# Mutating a minibinder against an I78 family peptidase inhibitor

The target was an I78 family peptidase inhibitor from Sphingomonas sp., possibly a single domain of it. The starting site comprised a strand and the helix and loops around it.

Target sequence: MALLLTIPLAACATARPAIPVRGETAGRACVIGAVDSYIGSPASAALGTELLAKSNAAVLRWVPVGTMITQDFRADRLTVRLGPDNRVMELRCG

Starting binder, 66 residues: GGSEMKEEVLEQIKERIRNVEEAKEKGEEIDKSKVIFHALQFQNFIDENDFPDLQFYVFILWELAA

Predicted starting complex, target first:
């Protein structure tokens, strides 16, 4: 008598990162920990490239003084707020 | 729609480049903070609208302010 024990494959519902909102790039979730040392740096194309690489973000948004930004959230975006001298004042993911 | 907006913005970037290059040729002072401000705004625009083919022109504007 052969007893077939079907072991249920436990569907490991691993908690996944939040599903990207429209326009977000999977696998490019922005992190701050490696970029906060850039506070005070002057804005440039080279800085933007480096900030993207170090933060893992897919897209960067510059926010100079006196400009408005959209109120959407993107997990793959680094937002870079600048002071009146165009130096980095704040870095946020979203 | 968006194709017309894209081409209009491209012409604006090119005009900014020409204005800076002409001022340099005439020996006029360049307001680099203003050039940086325009480069930032154009960079945001091309990124927000997914227009990577404009990146080259925005990079020229960045370099003129360097």
């Amino acid at each position: 008598m052969a007893l077939l024990l079907t072991i249920p494959l436990a569907a490991c519902a691993t908690a996944r990162p939040a599903i990207p909102v429209r326009g977000e790039t999977a696998g490019r979730a922005c992190v701050i920990g490696a970029v906060d040392s850039y506070i005070g740096s002057p804005a440039s194309a080279a800085l933007g490239t480096e900030l993207l690489a170090k933060s893992n973000a897919a897209v960067l948004r510059w926010v100079p003084v006196g400009t408005m930004i959209t109120q959407d959230f993107r997990a793959d975006r680094l937002t870079v707020r600048l002071g009146p001298d165009n130096r980095v004042m704040e870095l946020r993911c979203g | 729609g968006g194709s017309e907006m894209k081409e209009e913005v491209l012409e604006q970037i090119k005009e900014r480049i020409r204005n800076v290059e002409e001022a340099k040729e005439k020996g006029e002072e360049i307001d680099k903070s203003k050039v940086i401000f325009h480069a930032l705004q154009f960079q945001n625009f091309i990124d927000e609208n997914d227009f990577p083919d404009l990146q080259f022109y925005v990079f020229i504007l960045w370099e003129l302010a360097a």

On binder helix 2, Leu40, Gln43 and Asn44 gathered around target Trp62, with Asn44 hydrogen-bonding to its backbone. On helix 3, binder Phe59 and the binder's own Trp62 rested against target Ala45.

All structures and binding changes here were predicted by computation, not observed in experiments. Every mutation was in the binder, and each trial was built on and compared with the best design so far.

## Trial 1

Phenylalanine went in place of Gln43, which lay against target Trp62, and serine in place of Asp47, which grazed target Val59 and Leu60. The variant was expected to bind far more strongly, and both mutations were kept.

Phe43 contacted target Ala45, Gly48, Leu60 and Trp62, while Ser47 hydrogen-bonded to the backbone of target Leu60. Binder Ile36 loosened from target Asn86. The ring probably filled a nonpolar hollow, and the small hydroxyl may have suited the backbone better than a carboxylate, though neither effect was isolated.

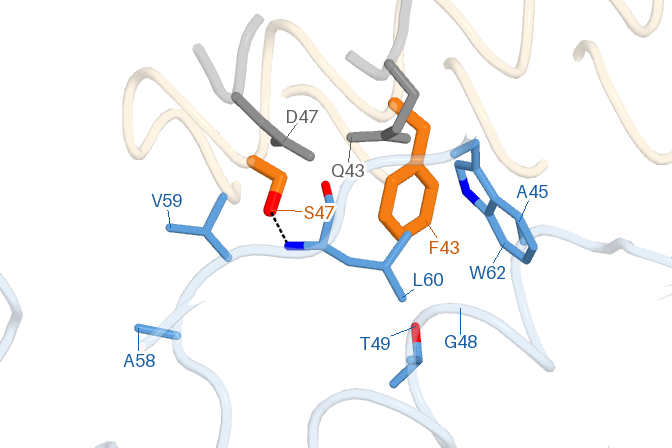
Phenylalanine in place of Gln43 and serine in place of Asp47, with old side chains gray, new ones orange and target residues, including Leu60 and Trp62, blue. Only one of the repeated predictions is pictured each time, with dashes for its possible hydrogen bonds; the text counts only contacts that most of the models share.

## Trial 2

Glutamate went in place of Phe37, which covered target Pro64 and Thr67, and tyrosine in place of Phe59, which met target Ala45 and Ala46. The pair was flagged for a large predicted affinity loss. No reliable complex emerged. Both mutations brought polar groups to largely nonpolar contacts, a plausible cost.

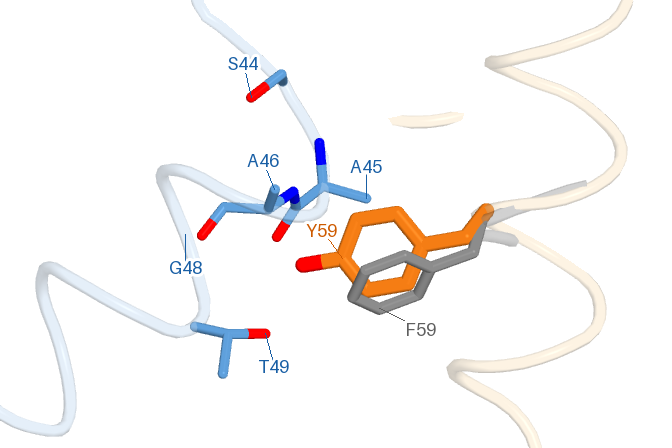
Tyrosine in place of Phe59, overlaid on the earlier pose near target Ala45 and Ala46.

## Trial 3

This trial put leucine in place of Ile36, which skimmed target Asn86, threonine in place of Phe37, beside target Pro64, and tryptophan in place of Phe59, beside target Ala45. The prediction classed it as strongly affinity-reducing. Its placement was uncertain, but threonine may have covered too little of the proline, or tryptophan crowded the alanine.

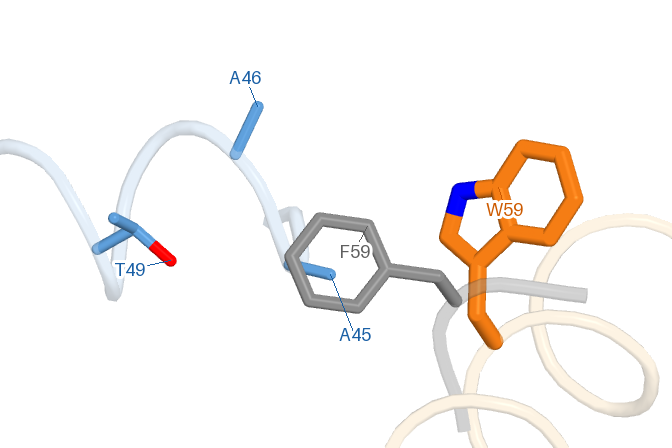
Tryptophan in place of Phe59, near target Ala45, Ala46 and Thr49.

## Trial 4

Glutamate in place of Phe37 and tyrosine in place of Phe59 returned, joined by glutamate in place of Gln41, which brushed target Pro64. Introducing them was predicted to lower binding sharply. The pose was again unresolved, and the extra acid offered no evident rescue.

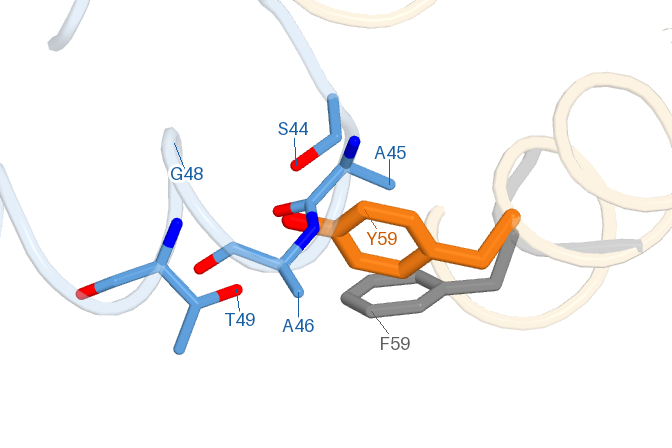
Tyrosine in place of Phe59, superimposed on the earlier pose beside target Ala45 and Ala46.

## Trial 5

Lysine went in place of Glu48, which grazed target Val59 and Arg77, and methionine in place of binder Trp62, which covered target Ala43, Ser44, Ala45 and Trp62. With these, the modelled binder held the target far less firmly.

Met62 retained only target Ser44 and Ala45, and binder Leu40 traded target Pro64 and Leu82 for Ala43. Losing the ring, or placing a positive charge near an arginine, may have unsettled the interface.

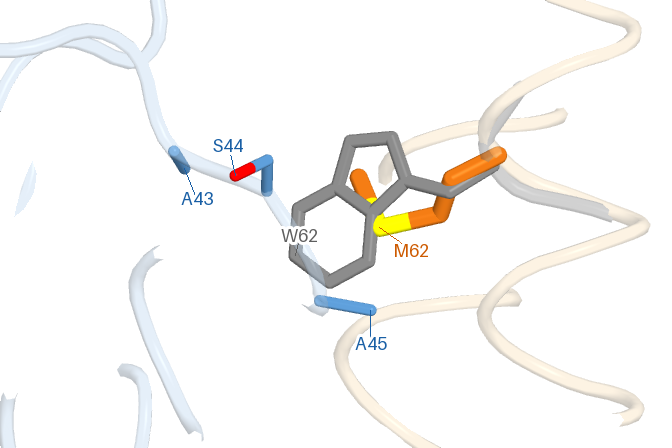
Methionine in place of binder Trp62 near target Ala43 to Ala45, with the old binder overlaid on the new pose.

## Trial 6

Leucine went in place of Phe37, on target Pro64 and Thr67, tryptophan in place of Phe43, in the hollow, and threonine in place of Phe59, on target Ala45 and Ala46. Predicted binding was judged about equivalent, and the mutations were not kept.

Trp43 preserved the hollow's contacts and hydrogen-bonded to the backbone of target Leu60. Leu37 only brushed target Pro64, and Thr59 kept target Ala45. Gains and losses may have cancelled.

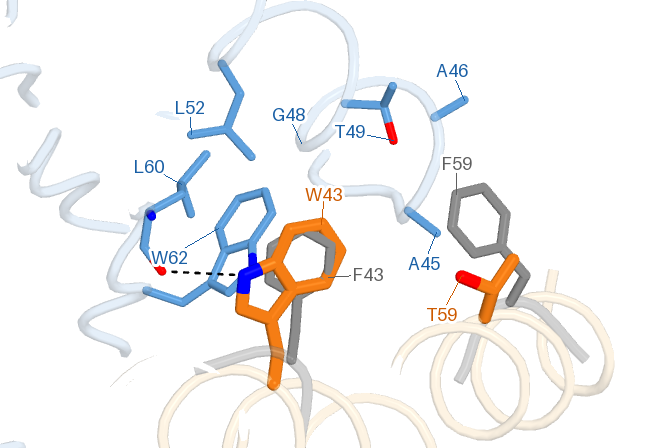
Tryptophan in place of Phe43 and threonine in place of Phe59, near target Ala45, Leu60 and Trp62.

## Trial 7

Isoleucine went in place of Leu40, which sat among target Trp62, Pro64 and Leu82. With it came methionine in place of Phe43 and threonine in place of Ser47, both partners of target Leu60. Much weaker binding was expected. No dependable pose was found. Isoleucine and threonine branch close to the backbone, which may have strained the helix or its fit.

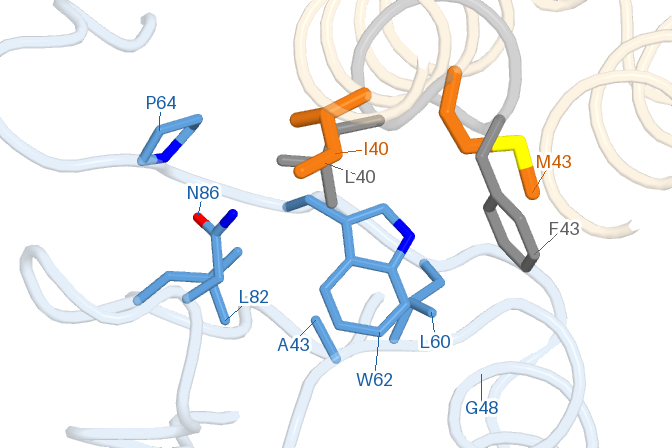
Isoleucine in place of Leu40 and methionine in place of Phe43, near target Leu60, Trp62 and Leu82.

## Trial 8

The mutations were asparagine in place of Phe37, on target Pro64, serine in place of Phe43, in the hollow, and lysine in place of Glu48, near target Arg77. They were flagged for a large computed affinity loss. The binder could not be placed reliably, perhaps because two nonpolar anchors had become small and polar.

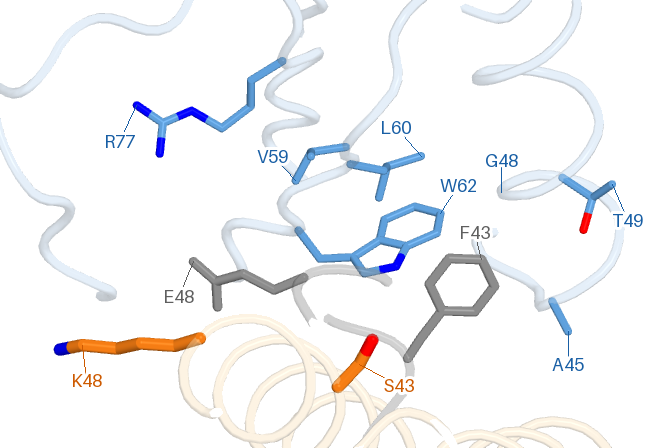
Serine in place of Phe43 and lysine in place of Glu48, near target Trp62 and Arg77.

## Trial 9

Glutamate went in place of Gln12, which had no stable target contact, glutamine in place of Phe43, in the hollow, and phenylalanine in place of binder Trp62, over target Ala43 to Ala45 and Trp62. The computed classification was affinity-reducing.

Glu12 stayed unengaged, and Phe62 kept target Ser44 and Ala45. Gln43 hydrogen-bonded to target Trp62 and the Ala45 backbone but lacked the packing against target Gly48 and Leu60. Those bonds apparently did not make up for the lost nonpolar contact.

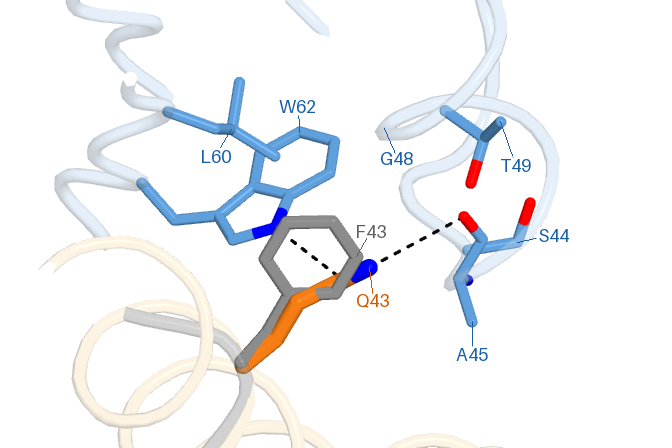
Glutamine in place of Phe43, near target Ala45 and Trp62.

## Trial 10

Leucine went in place of Phe43, in the hollow, and phenylalanine in place of Asn44, which lay along target Arg61 and Trp62. Introducing both was predicted to lower binding greatly. The geometry was uncertain, but phenylalanine could not have supplied asparagine's hydrogen bond to the strand, a likely penalty.

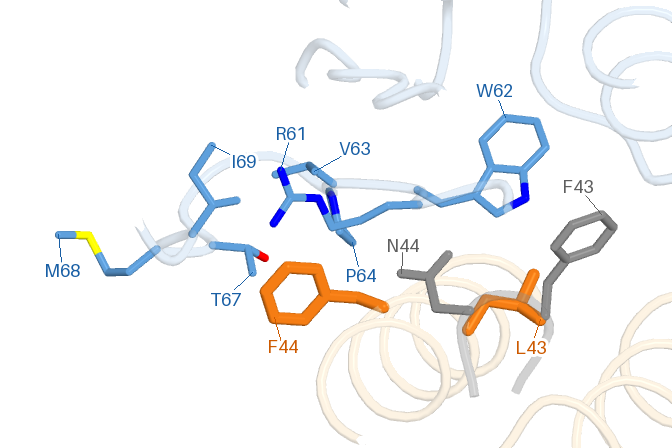
Phenylalanine in place of Asn44 and leucine in place of Phe43, with target Arg61, Trp62 and Pro64.

## Trial 11

Leucine went in place of Gly2 and tyrosine in place of Asn49, neither previously in steady contact, and phenylalanine in place of binder Trp62, over target Ala43 to Ala45 and Trp62. With these, the modelled binder held the target more firmly, and all three were carried forward.

Tyr49 lay across target Ile19, Pro20 and Val21, Leu2 grazed target Ile19, and Phe62 kept target Ser44 and Ala45. Binder Met5 and Glu48 gained target Ile19 and Val21 respectively, and the binder's Ser47 backbone hydrogen-bonded to target Arg22. Engaging this largely nonpolar loop probably explained the gain, though no mutation was tested alone.

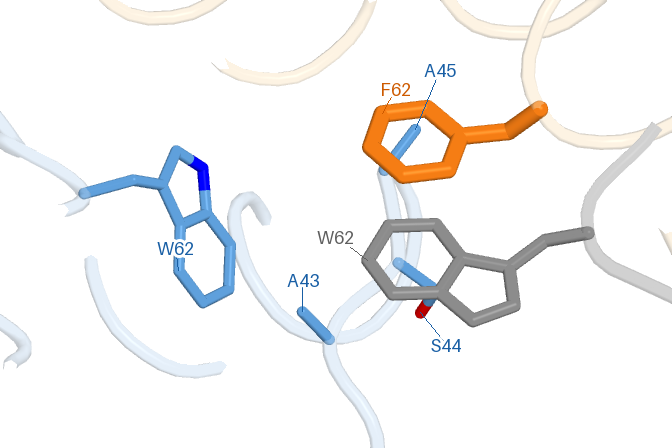
Phenylalanine in place of binder Trp62, near target Ser44, Ala45 and Trp62.

## Trial 12

Isoleucine went in place of Leu40, on target Trp62 and Leu82, tyrosine in place of Phe42, which lacked a steady partner, and glutamate in place of Phe45, on target Leu5. The variant was expected to bind far more weakly. No trustworthy pose resulted. Altered branching at position 40 or a charge facing the target leucine could have been responsible.

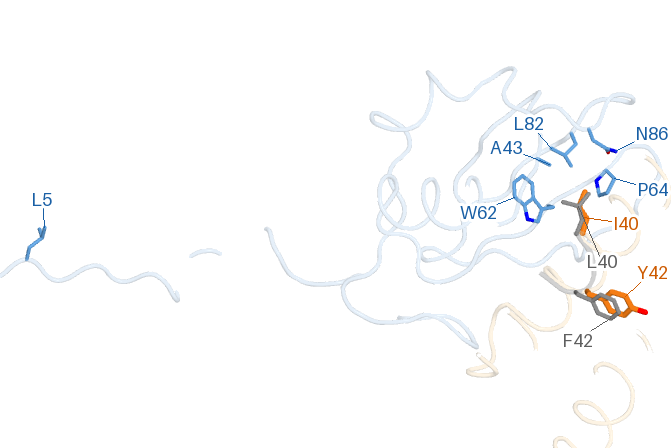
Isoleucine in place of Leu40 and tyrosine in place of Phe42, with target Leu5, Trp62 and Leu82.

## Trial 13

Arginine went in place of Glu8, which made no lasting contact, and histidine in place of Asp50, which formed a salt bridge with target Arg22. The pair was flagged for a predicted affinity loss.

Arg8 remained unengaged, and His50 only skimmed target Thr25, Ala58 and Val59. The binder shifted, parting Met5 from target Ile19, Phe37 from target Thr67 and Ser47 from target Arg22. The salt bridge had probably helped hold the loop.

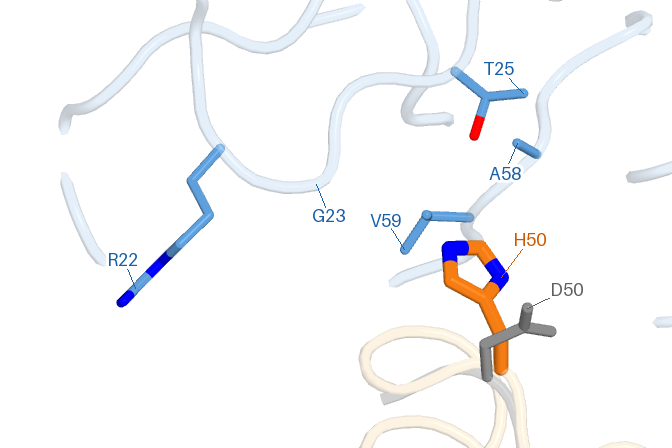
Histidine in place of Asp50, near target Arg22, Thr25 and Val59.

## Trial 14

Tyrosine went in place of Val9, which had no regular target partner, and arginine in place of Asn44, bonded to the backbone of target Trp62. The prediction classed this as strongly affinity-reducing. The complex was unresolved, but arginine was plausibly too long to reproduce that bond.

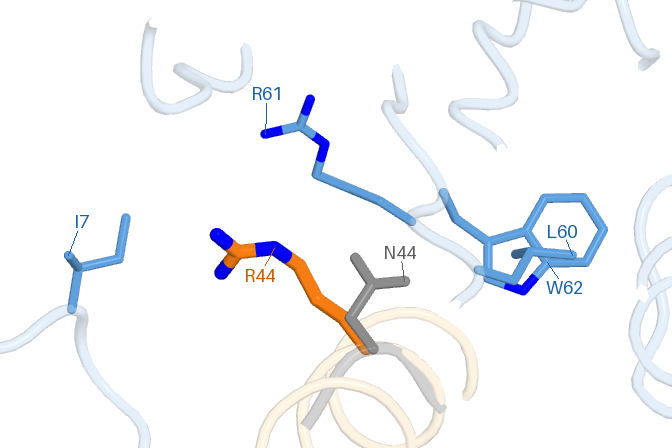
Arginine in place of Asn44, overlaid on the earlier pose near target Arg61 and Trp62.

## Trial 15

Isoleucine went in place of Leu40, on target Trp62 and Leu82, and tyrosine in place of Phe62, on target Ser44 and Ala45. Introducing them was expected to lower binding steeply. As in the earlier trials with Ile40, no convincing pose appeared, which cast suspicion on its shape without clearing the new hydroxyl.

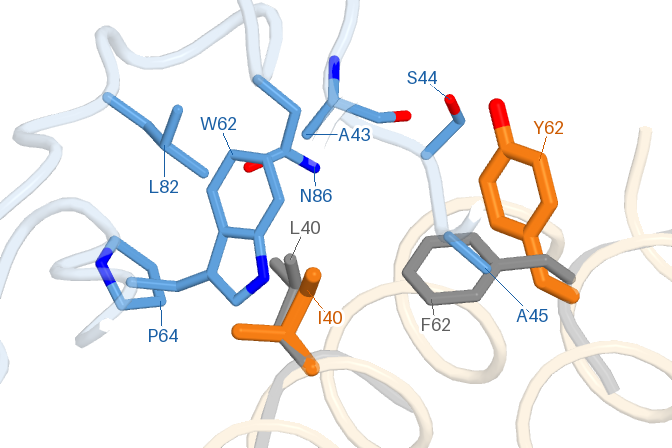
Isoleucine in place of Leu40 and tyrosine in place of Phe62, overlaid on the earlier pose near target Ala45 and Trp62.

## Trial 16

Leucine went in place of Gln12, which now brushed target Leu3, and tyrosine in place of Glu48, on target Val21. With these, the modelled binder held the target less firmly.

Leu12 found no steady partner. Tyr48 contacted target Val21 and Val59, but binder Tyr49 lost target Pro20 and Val21, suggesting that the neighbouring rings competed for the loop.

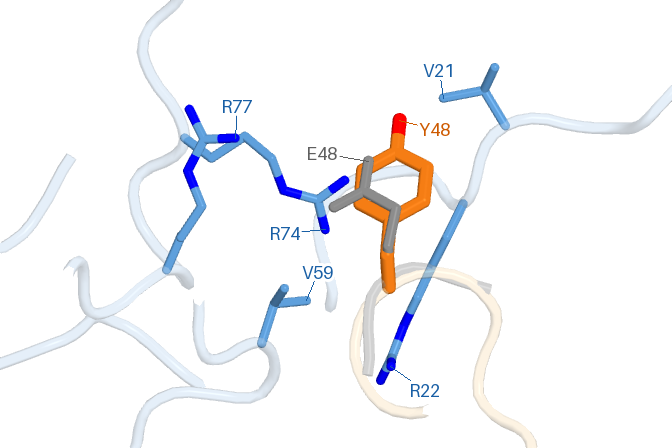
Tyrosine in place of Glu48, near target Val21 and Val59.

## Trial 17

Threonine went in place of Gln41, which grazed target Pro64, tryptophan in place of Glu48, on target Val21, and tyrosine in place of Asp50, paired with target Arg22. Computed binding was judged far worse. Contacts could not be assigned reliably, though removing the salt bridge and crowding the loop were plausible causes.

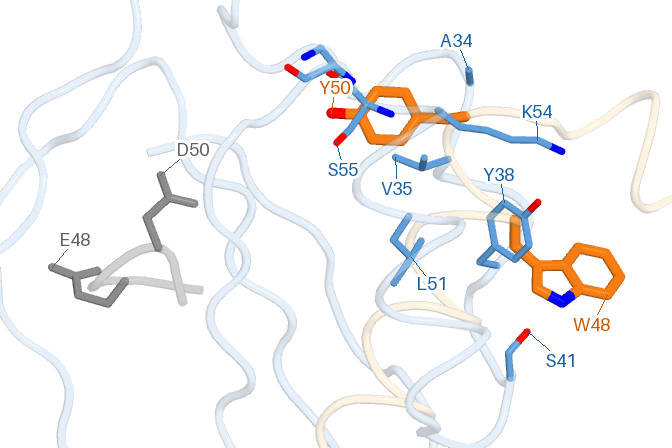
Tryptophan in place of Glu48 and tyrosine in place of Asp50, overlaid on the earlier pose, with target Tyr38, Leu51 and Lys54.

## Trial 18

Phenylalanine went in place of both Met5, on target Ile19, and Leu40, on target Trp62 and Leu82, with isoleucine in place of Asn44, bonded to the target strand. Far weaker binding was expected. The pose was indeterminate, as with every replacement of Asn44, again suggesting that its hydrogen bond mattered.

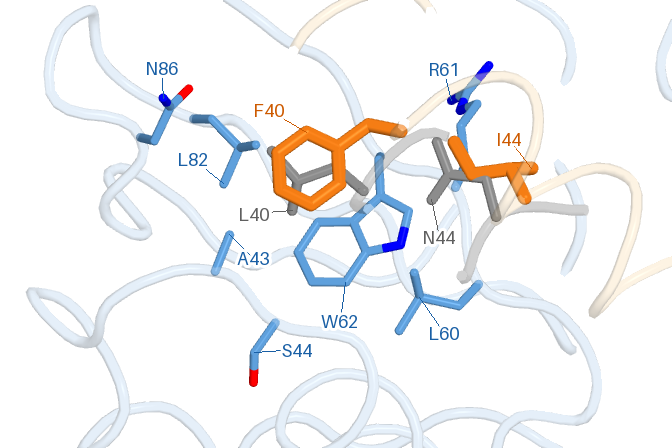
Phenylalanine in place of Leu40 and isoleucine in place of Asn44, near target Arg61, Trp62 and Leu82.

## Trial 19

Glycine went in place of Leu2, which grazed target Ile19, and phenylalanine in place of Leu40, on target Trp62 and Leu82. The pair was flagged for a predicted drop in affinity.

Gly2 had no stable contact, while Phe40 reached target Ala43, Trp62, Pro64, Leu82 and Asn86. This wider contact did not explain the loss. The ring may have fitted awkwardly, or glycine may have loosened helix 1.

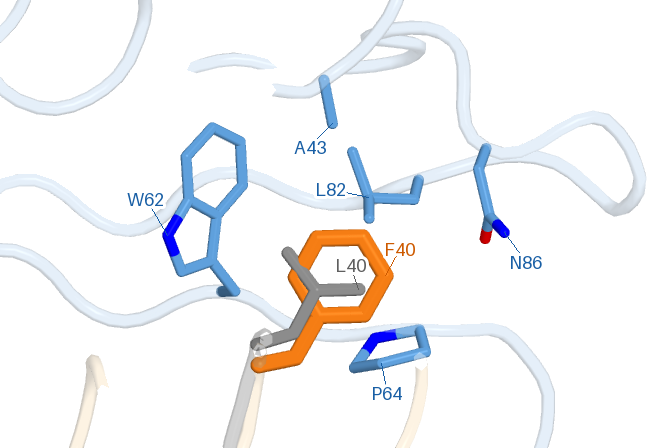
Phenylalanine in place of Leu40, near target Trp62, Pro64 and Leu82.

## The best design and what the target favored

The best design came from trial 11 and was predicted to bind far better than the start. It carried leucine in place of Gly2, phenylalanine in place of Gln43, serine in place of Asp47, tyrosine in place of Asn49 and phenylalanine in place of Trp62.

Final sequence: GLSEMKEEVLEQIKERIRNVEEAKEKGEEIDKSKVIFHALQFFNFISEYDFPDLQFYVFILFELAA

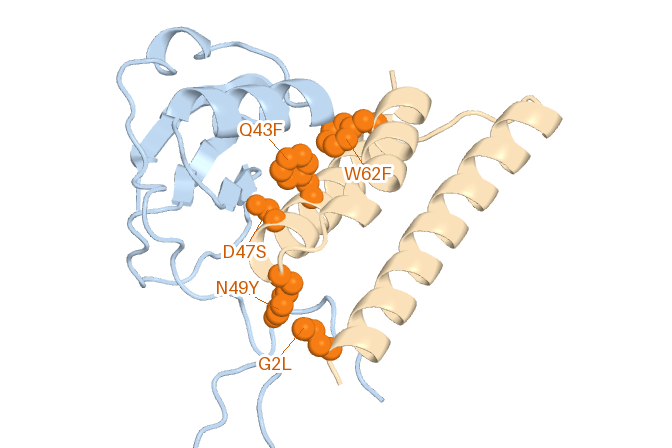
The final complex, with the target pale blue, the binder pale orange and side chains differing from the start as orange spheres.

Mutations always came in groups, so the preferences of single positions remained inferences. The predictions favored an interface carried by binder helix 2: leucine at 40 against target Trp62 and Leu82, an aromatic ring at 43 in the adjoining hollow, and small polar Asn44 and Ser47 bonded to the target strand's backbone. At the target's Ile19 to Arg22 loop, they favored tyrosine at binder position 49 for packing and aspartate at 50 for the salt bridge. Around this core they favored a nonpolar residue at binder position 37 and phenylalanine or tryptophan at 62, while 59 accepted phenylalanine or, in one combination, threonine.

The predictions disfavored binders with polar residues at 37, isoleucine or phenylalanine at 40, no ring at 43, replacements for Asn44 or Asp50, or lysine or a bulky ring at 48.